# Minibinder variants against bacterial hydroxyacylglutathione hydrolase

Target, hydroxyacylglutathione hydrolase: MKVHIIPCLKDNYSYIIHDEANDYACVVDPSEANPIIDFIKKKNIKLKYILNTHHHYDHVGGNELIKKEFDAKVIGFNNDKERIPFIDIKLKDQEIWSSDNFTAKVFHIPGHTSGHICFHFYKDNFLFTGDTLFSLGCGRIFEGTYEQMFNSLKIIKSFPEETLIYCGHEYTSKNAEFCLQNDPSNSELIKKISKINALVKKGEPTIPSSLKEEIACNVFLRAKDVKMFSKLRDLKDNF

Starting binder: MEEIRRLFYRIFYRWQREEDIELINRLHAQLYKQRYASKKGKITEEELEKFLNDLLKKLKEVDEMLDRKNQ

Modelled complex:
């Protein structure tokens, strides 16, 4: 399985999960249709599925036109079915979805939105976190509590450390500034920032990031309790 | 529907504040809640069309306001 990173809108990433042996694909969180359609057609891939982590416009904006173009099936969270455009397949918390060599386990990770999920492609070591976990950051809380987001991040921390994190936005450089301000003597963070700066200088994505690196460097994953997490989230909202 | 889609794109691309993003996401969610209700027979096609026309009017007002603000 290969993941193609497709920049969309101002700072979104949509992801094409490509089974190169069969030329089948999923798209995760298509922010807009045209970049996805152009990529799929140029590669002569059969786009079979649209996977949505949550309902926000910049994660579902491409659903309608992509579904019409390729007869793709839309997959999303059962409890958020009314907000996911053109949903076909409604997955429950901790359900395993398997089709056409794609295998993912869904986890309900509320906080950013009440219906947010992640897709853990555990055979491939991919995790699509949408806007719950970013590299060196986490999402703003719009439809949840600090405790819910903290517990959702705890679920993510429980996955294998080699897991590759594919998140919704290119926020890493700004998030790195915040992490460094709040954890300035963290040698692993300093090393990670050097790598991030090199990628940014080359105009390349800072995603994916490994869960190992995020646990070592991301102040929101390093927070020991809800009280510390809440303080950091409040500081970041005003940063 | 095509004009509504175009306006969501234009508005989202120009709004950067948290409260503006929250509003556009709420309007977009409301759109698909209404379409889902219509698909399930919980509202009529006429009720959906009225909602779409009201939404289109609101989106045009926001789009025009953003045009004046951005010059």
């Amino acid at each position: 399985m290969k993941v193609h990173i497709i920049p969309c809108l101002k700072d979104n990433y949509s992801y094409i999960i490509h089974d190169e042996a069969n030329d089948y694909a999923c798209v995760v969180d298509p922010s807009e249709a045209n970049p996805i359609i152009d990529f799929i057609k140029k590669k002569n891939i059969k786009l079979k599925y649209i996977l949505n982590t949550h309902h926000h416009y910049d994660h579902v904006g491409g659903n309608e036109l992509i579904k019409k173009e390729f007869d793709a099936k839309v997959i999303g969270f059962n409890n958020d079915k009314e907000r996911i455009p053109f949903i076909d397949i409604k997955l429950k918390d901790q359900e395993i979805w398997s089709s056409d060599n794609f295998t993912a386990k869904v986890f309900h990770i509320p906080g950013h939105t009440s219906g947010h999920i992640c897709f853990h492609f555990y055979k491939d070591n991919f995790l699509f976190t949408g806007d719950t976990l970013f590299s060196l950051g986490c999402g703003r809380i719009f439809e949840g509590t600090y405790e819910q987001m903290f517990n959702s991040l705890k679920i993510i921390k429980s996955f294998p450390e080699e897991t590759l994190i594919y998140c919704g936005h290119e926020y890493t450089s700004k998030n790195a500034e915040f992490c460094l301000q709040n954890d300035p003597s963290n040698s692993e963070l300093i090393k990670k920032i050097s790598k991030i700066n090199a990628l940014v200088k080359k105009g390349e994505p800072t995603i994916p990031s490994s869960l190992k690196e995020e646990i070592a460097c991301n102040v929101f994953l390093r927070a020991k309790d809800v009280k510390m997490f809440s303080k950091l989230r409040d500081l970041k909202d005003n940063f | 529907m095509e004009e509504i889609r175009r306006l969501f794109y234009r508005i989202f691309y120009r709004w950067q504040r948290e409260e503006d993003i929250e509003l556009i996401n709420r309007l977009h969610a409301q759109l698909y809640k209404q379409r889902y209700a219509s698909k399930k027979g919980k509202i009529t096609e006429e009720e959906l069309e009225k909602f779409l026309n009201d939404l289109l009017k609101k989106l045009k007002e926001v789009d025009e306001m953003l045009d004046r603000k951005n010059q």

All structures and binding effects here are computed, and would need experiments to confirm them.

1. The first trial makes Q16D/H28L in the starting binder, our initial reference. Loop residue Gln16 only grazes target Lys10, while His28 in helix 2 rests against target Tyr57. I'd call the pair a predicted loss for binding. Leu28 still meets that tyrosine, as binder Tyr9 now does, and Asp16 has no stable partner. These contacts don't explain the drop.

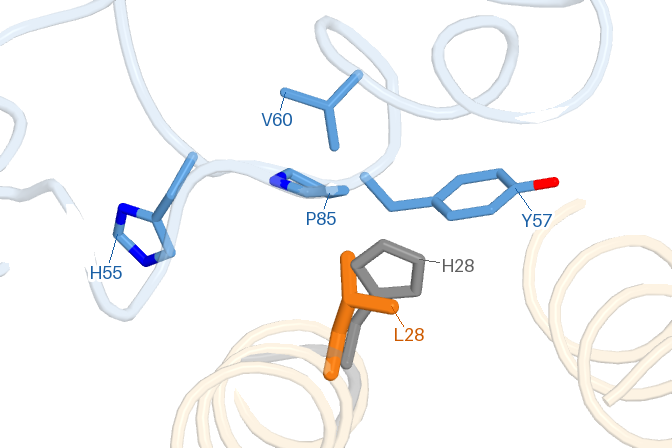
H28L near target Tyr57 and Val60, with the old side chain gray, the new one orange and target residues blue. Dashes in these pictures mark polar contacts in a single prediction; the text counts only contacts that most of the models share.

2. M1Y/K33R changes Met1, which brushes target Glu64, and Lys33 in helix 2, which lies against target Glu82 and Arg83 and shares a backbone hydrogen bond with Glu82. Predicted affinity comes out far behind the reference. The variant has no reliable placement. A bulkier cation beside Arg83 may be unwelcome, but either mutation could be responsible.

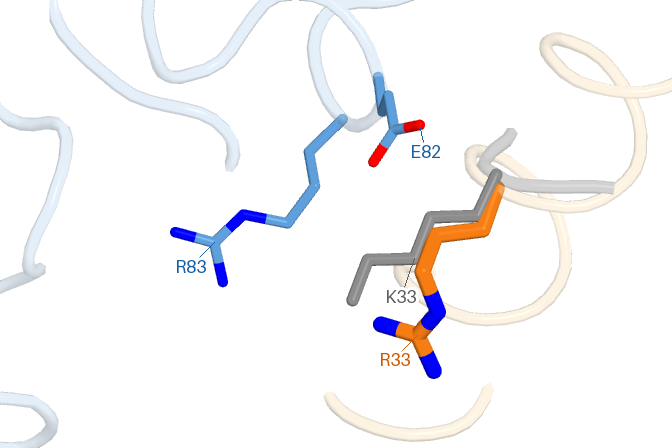
K33R overlaid on the reference pose, with target Glu82 and Arg83.

3. F12Y/Y32K alters two aromatics. Phe12 in helix 1 sits against target Leu9, Tyr57 and Asp58, and Tyr32 in helix 2 covers target Pro85 and Phe86. In sum, the prediction is a large setback. No convincing complex forms in the model, perhaps because a hydroxyl or a charge is costly to place against largely nonpolar surface.

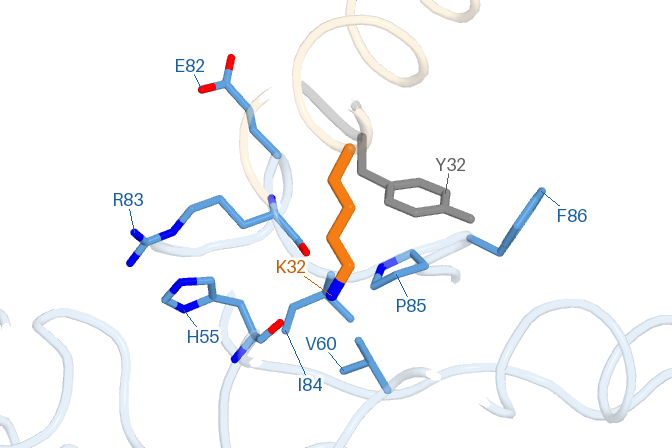
Y32K laid onto the reference pose, near target Arg83, Pro85 and Phe86.

4. R5Y/Y13L falls within helix 1. Arg5 forms a salt bridge with target Glu64 and touches Leu65, close to the like-charged Lys68; Tyr13 contacts target Leu9 and Lys10, with a backbone hydrogen bond to the latter. Against the reference, then, the variant is expected to bind far more weakly. Its position is uncertain. Tyrosine cannot replace the salt bridge, which is one plausible cause.

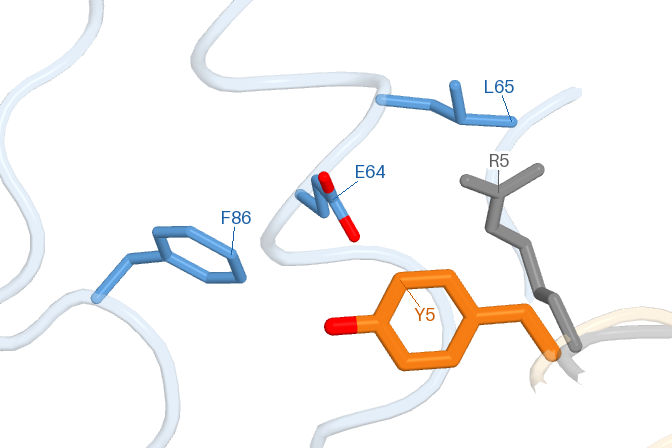
R5Y with target Glu64, Leu65 and Phe86.

5. E18L/Y36R spans helix 2. Glu18 pairs with target Arg140 and touches Phe142, while Tyr36 lies along target Lys81 and Glu82. At a glance, this seems to hurt modelled binding badly. The binder cannot be placed with confidence. Removing an ion pair and putting a cation beside Lys81 could both contribute.

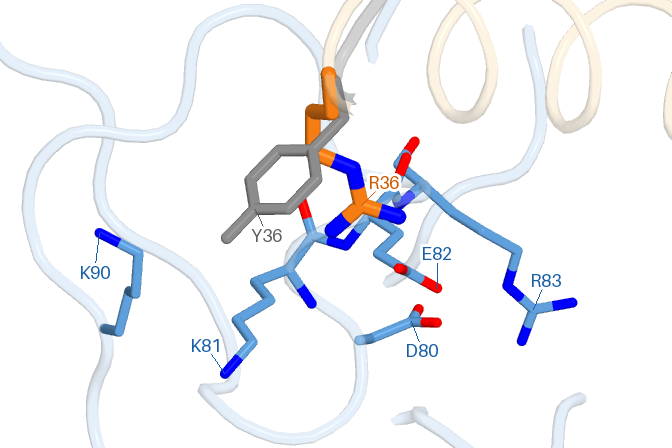
Y36R superposed on the reference pose, near target Lys81 and Glu82.

6. E22F/Y32A, also in helix 2, replaces Glu22, which leans on target Phe142, and Tyr32, over target Pro85 and Phe86. Here the binder's predicted hold is stronger, and the variant becomes the reference. Phe22 keeps the Phe142 contact, and Ala32 touches target Arg83. A ring may suit Phe142 better than a carboxylate, or alanine may let the helix settle closer; the trial doesn't separate the two.

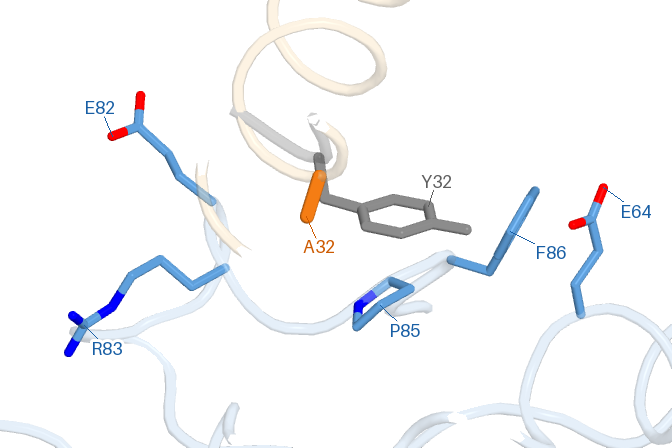
Y32A with target Arg83, Pro85 and Phe86.

7. R5K swaps the cation in helix 1 that pairs with target Glu64 and touches Leu65. I'd call it a heavy loss for predicted binding. No dependable binding mode emerges. Since charge is conserved, I infer that arginine's reach or the hydrogen-bonding geometry of its guanidinium matters.

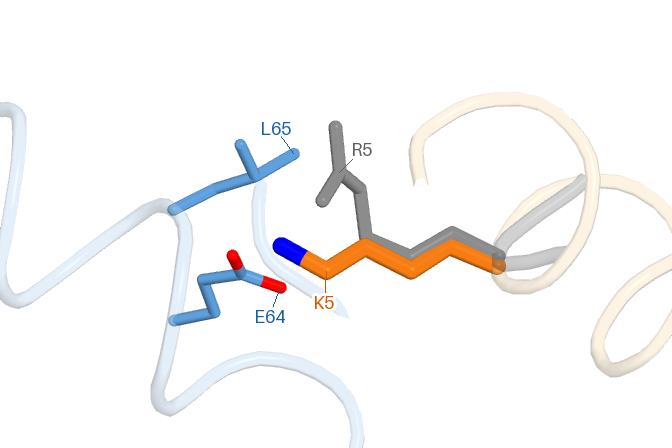
R5K overlaid on the reference pose, beside target Glu64 and Leu65.

8. F12L/R35K changes Phe12, set against target Leu9, Tyr57 and Asp58, and Arg35 in helix 2, which touches target Phe86 and now also pairs with Glu64. Computed affinity comes out far behind the reference. Leu12 keeps the same neighbors, but Lys35 hardly reaches either partner. Binder Tyr9 loses its backbone hydrogen bond to target Tyr57, and Tyr13 lets go of target Lys10. The smaller side chains may loosen both helices.

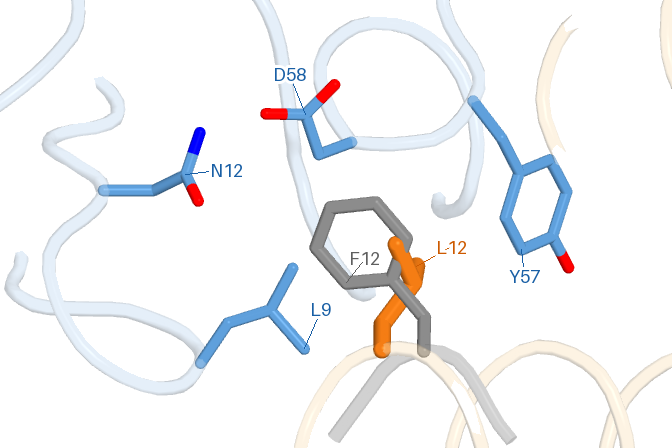
F12L among target Leu9, Tyr57 and Asp58.

9. F12I/N25S replaces the same phenylalanine along with Asn25 in helix 2, which touches target His56 and hydrogen-bonds to the Tyr57 backbone. The computed verdict is a large setback. Ser25 retains both interactions, whereas Ile12 misses target Asp58. Binder Tyr9 trades its backbone bond to Tyr57 for a hydrogen bond to target Glu32, and Gln16 replaces Tyr13 against target Lys10. I suspect the missing ring, though serine may contribute.

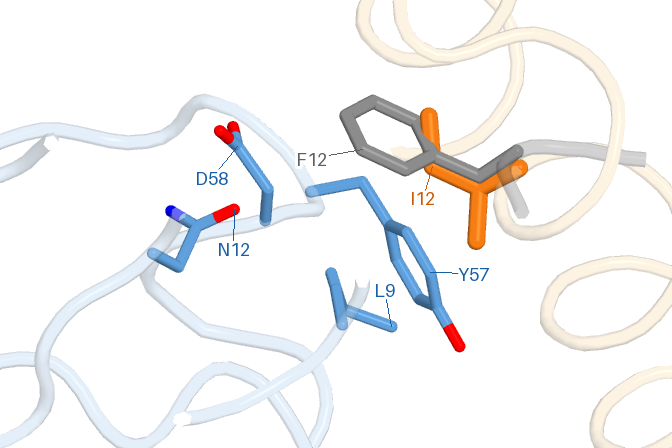
F12I with target Leu9, Tyr57 and Asp58.

10. W15D/A29W alters loop residue Trp15, which skims target Lys10, and Ala29 in helix 2, which abuts target Arg83. So, compared with the reference, predicted binding is much weaker. The model finds no trustworthy arrangement. Tryptophan may simply be too large for the space alanine occupies.

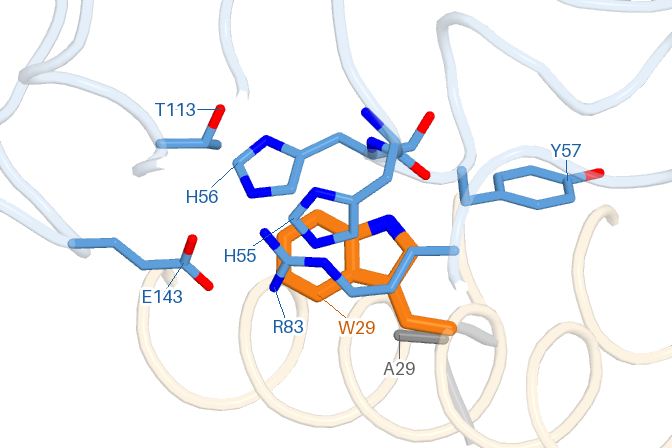
A29W laid onto the reference pose, near target His55, His56 and Arg83.

11. E18W/R35Y puts aromatics in place of Glu18, which contacts target Arg140 and Phe142, and Arg35, which contacts target Glu64 and Phe86. On a quick look, it seems to damage predicted binding severely. The docking is unresolved. Both original residues form salt bridges, which neutral rings probably cannot make up for.

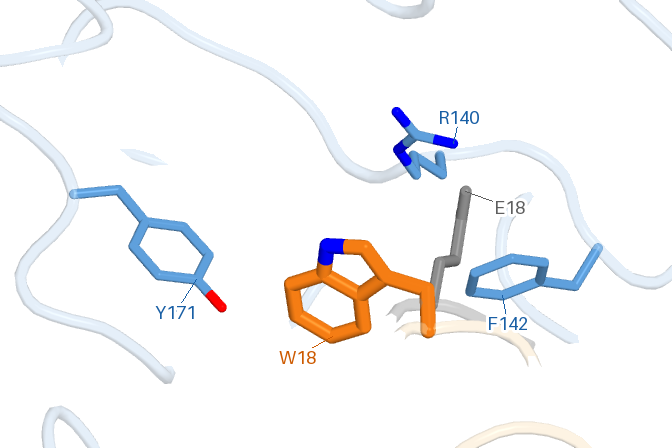
E18W superposed on the reference pose, with target Arg140, Phe142 and Tyr171.

12. Y13K/N25L changes Tyr13, beside target Leu9 and Lys10, and Asn25, beside target His56 and Tyr57. In this variant the modelled grip is far weaker. Its contacts cannot be assigned reliably. Lys13 might repel target Lys10, and a leucine side chain cannot hydrogen-bond to the Tyr57 backbone.

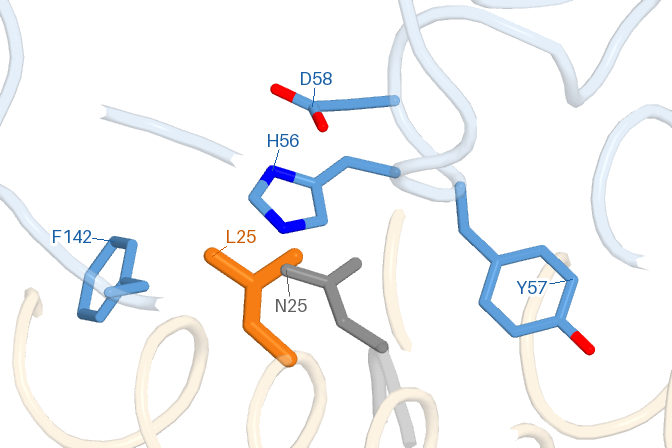
N25L near target His56, Tyr57 and Asp58.

13. Y13M changes only the helix 1 tyrosine that lies on target Leu9 and Lys10. I'd call this a predicted win, and it joins the reference. Met13 touches both residues, though the backbone hydrogen bond to Lys10 drops out here. Binder Ile24 gains contact with target Tyr57, and Ala32 with target Pro85. A flexible, nonpolar side chain may let the binder seat better.

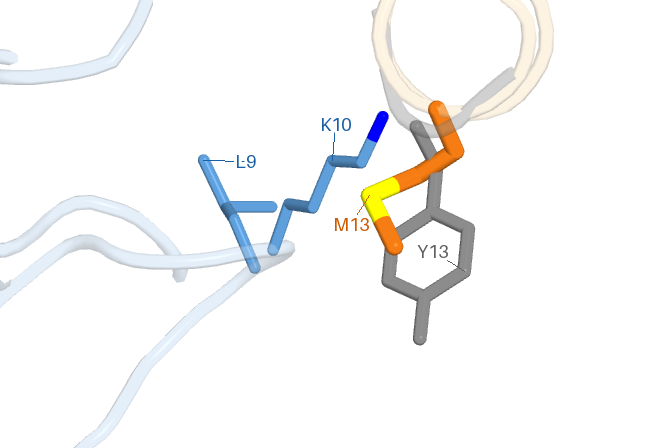
Y13M beside target Leu9 and Lys10.

14. R14K/W15A changes the end of helix 1 and the adjoining loop, where neither residue has a lasting target contact in the reference. Predicted affinity comes out ahead, and both mutations are carried forward. Lys14 stays free, while Ala15 makes a backbone hydrogen bond to target Lys10. Binder Glu18 gains packing against target Arg140, and Ile24 leaves target Tyr57. Removing the indole may let the loop approach, although neither mutation is tested alone.

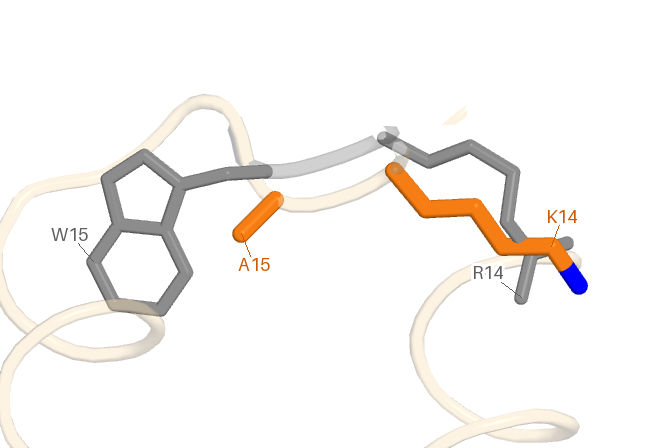
W15A and R14K, with no target residue near enough to draw.

15. Y9H/E18D alters Tyr9 in helix 1, which touches target Leu9 and has a backbone hydrogen bond to Tyr57, and Glu18, which meets target Arg140 and Phe142. Overall, the prediction is roughly neutral, so the reference stands. His9 keeps both interactions and adds a hydrogen bond to target Glu32. Asp18 retains the Arg140 salt bridge but loses the packing. A gain and a loss may cancel, or both may be minor.

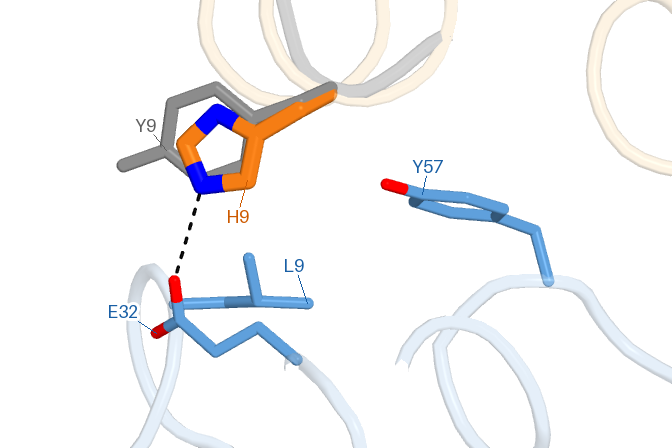
Y9H with target Leu9, Glu32 and Tyr57.

The best design of the series carries Y13M/R14K/W15A/E22F/Y32A and is predicted to bind far better than the start, with a confidently modelled interface.

Final binder: MEEIRRLFYRIFMKAQREEDIFLINRLHAQLAKQRYASKKGKITEEELEKFLNDLLKKLKEVDEMLDRKNQ

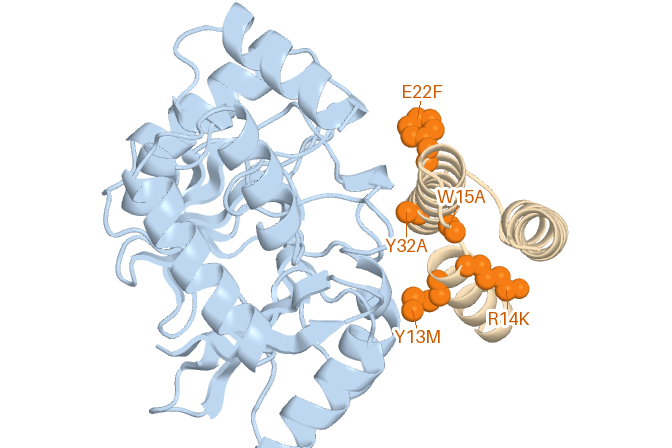
The final complex, with the target pale blue, the binder pale orange and side chains that differ from the start as orange spheres.

The predictions favor a nonpolar face on helix 1, with binder Phe8, Tyr9, Phe12 and Met13 covering the patch formed by target Leu9, Lys10 and Tyr57. Methionine outperforms tyrosine at position 13, and histidine appears tolerable at 9. Phenylalanine looks safest at 12, although each replacement comes with a second mutation. On helix 2, Asn25 hydrogen-bonds to the backbone of target Tyr57, His28 packs against that residue, and Ala29, Ala32, Lys33 and Tyr36 follow the target's Lys81 to Pro85 stretch. Small side chains seem preferable at binder positions 15, 29 and 32, again on evidence from paired mutations. Phe22 has no steady contact in the final model, so its role is uncertain.

Around this core, the predictions favor keeping the salt bridges: binder Arg5 and Arg35 to target Glu64, and an acid at position 18 to target Arg140. They argue most directly against lysine at position 5, and more tentatively against removing these charges, adding bulk at 29, or introducing cations beside the target's Lys10 and Lys81.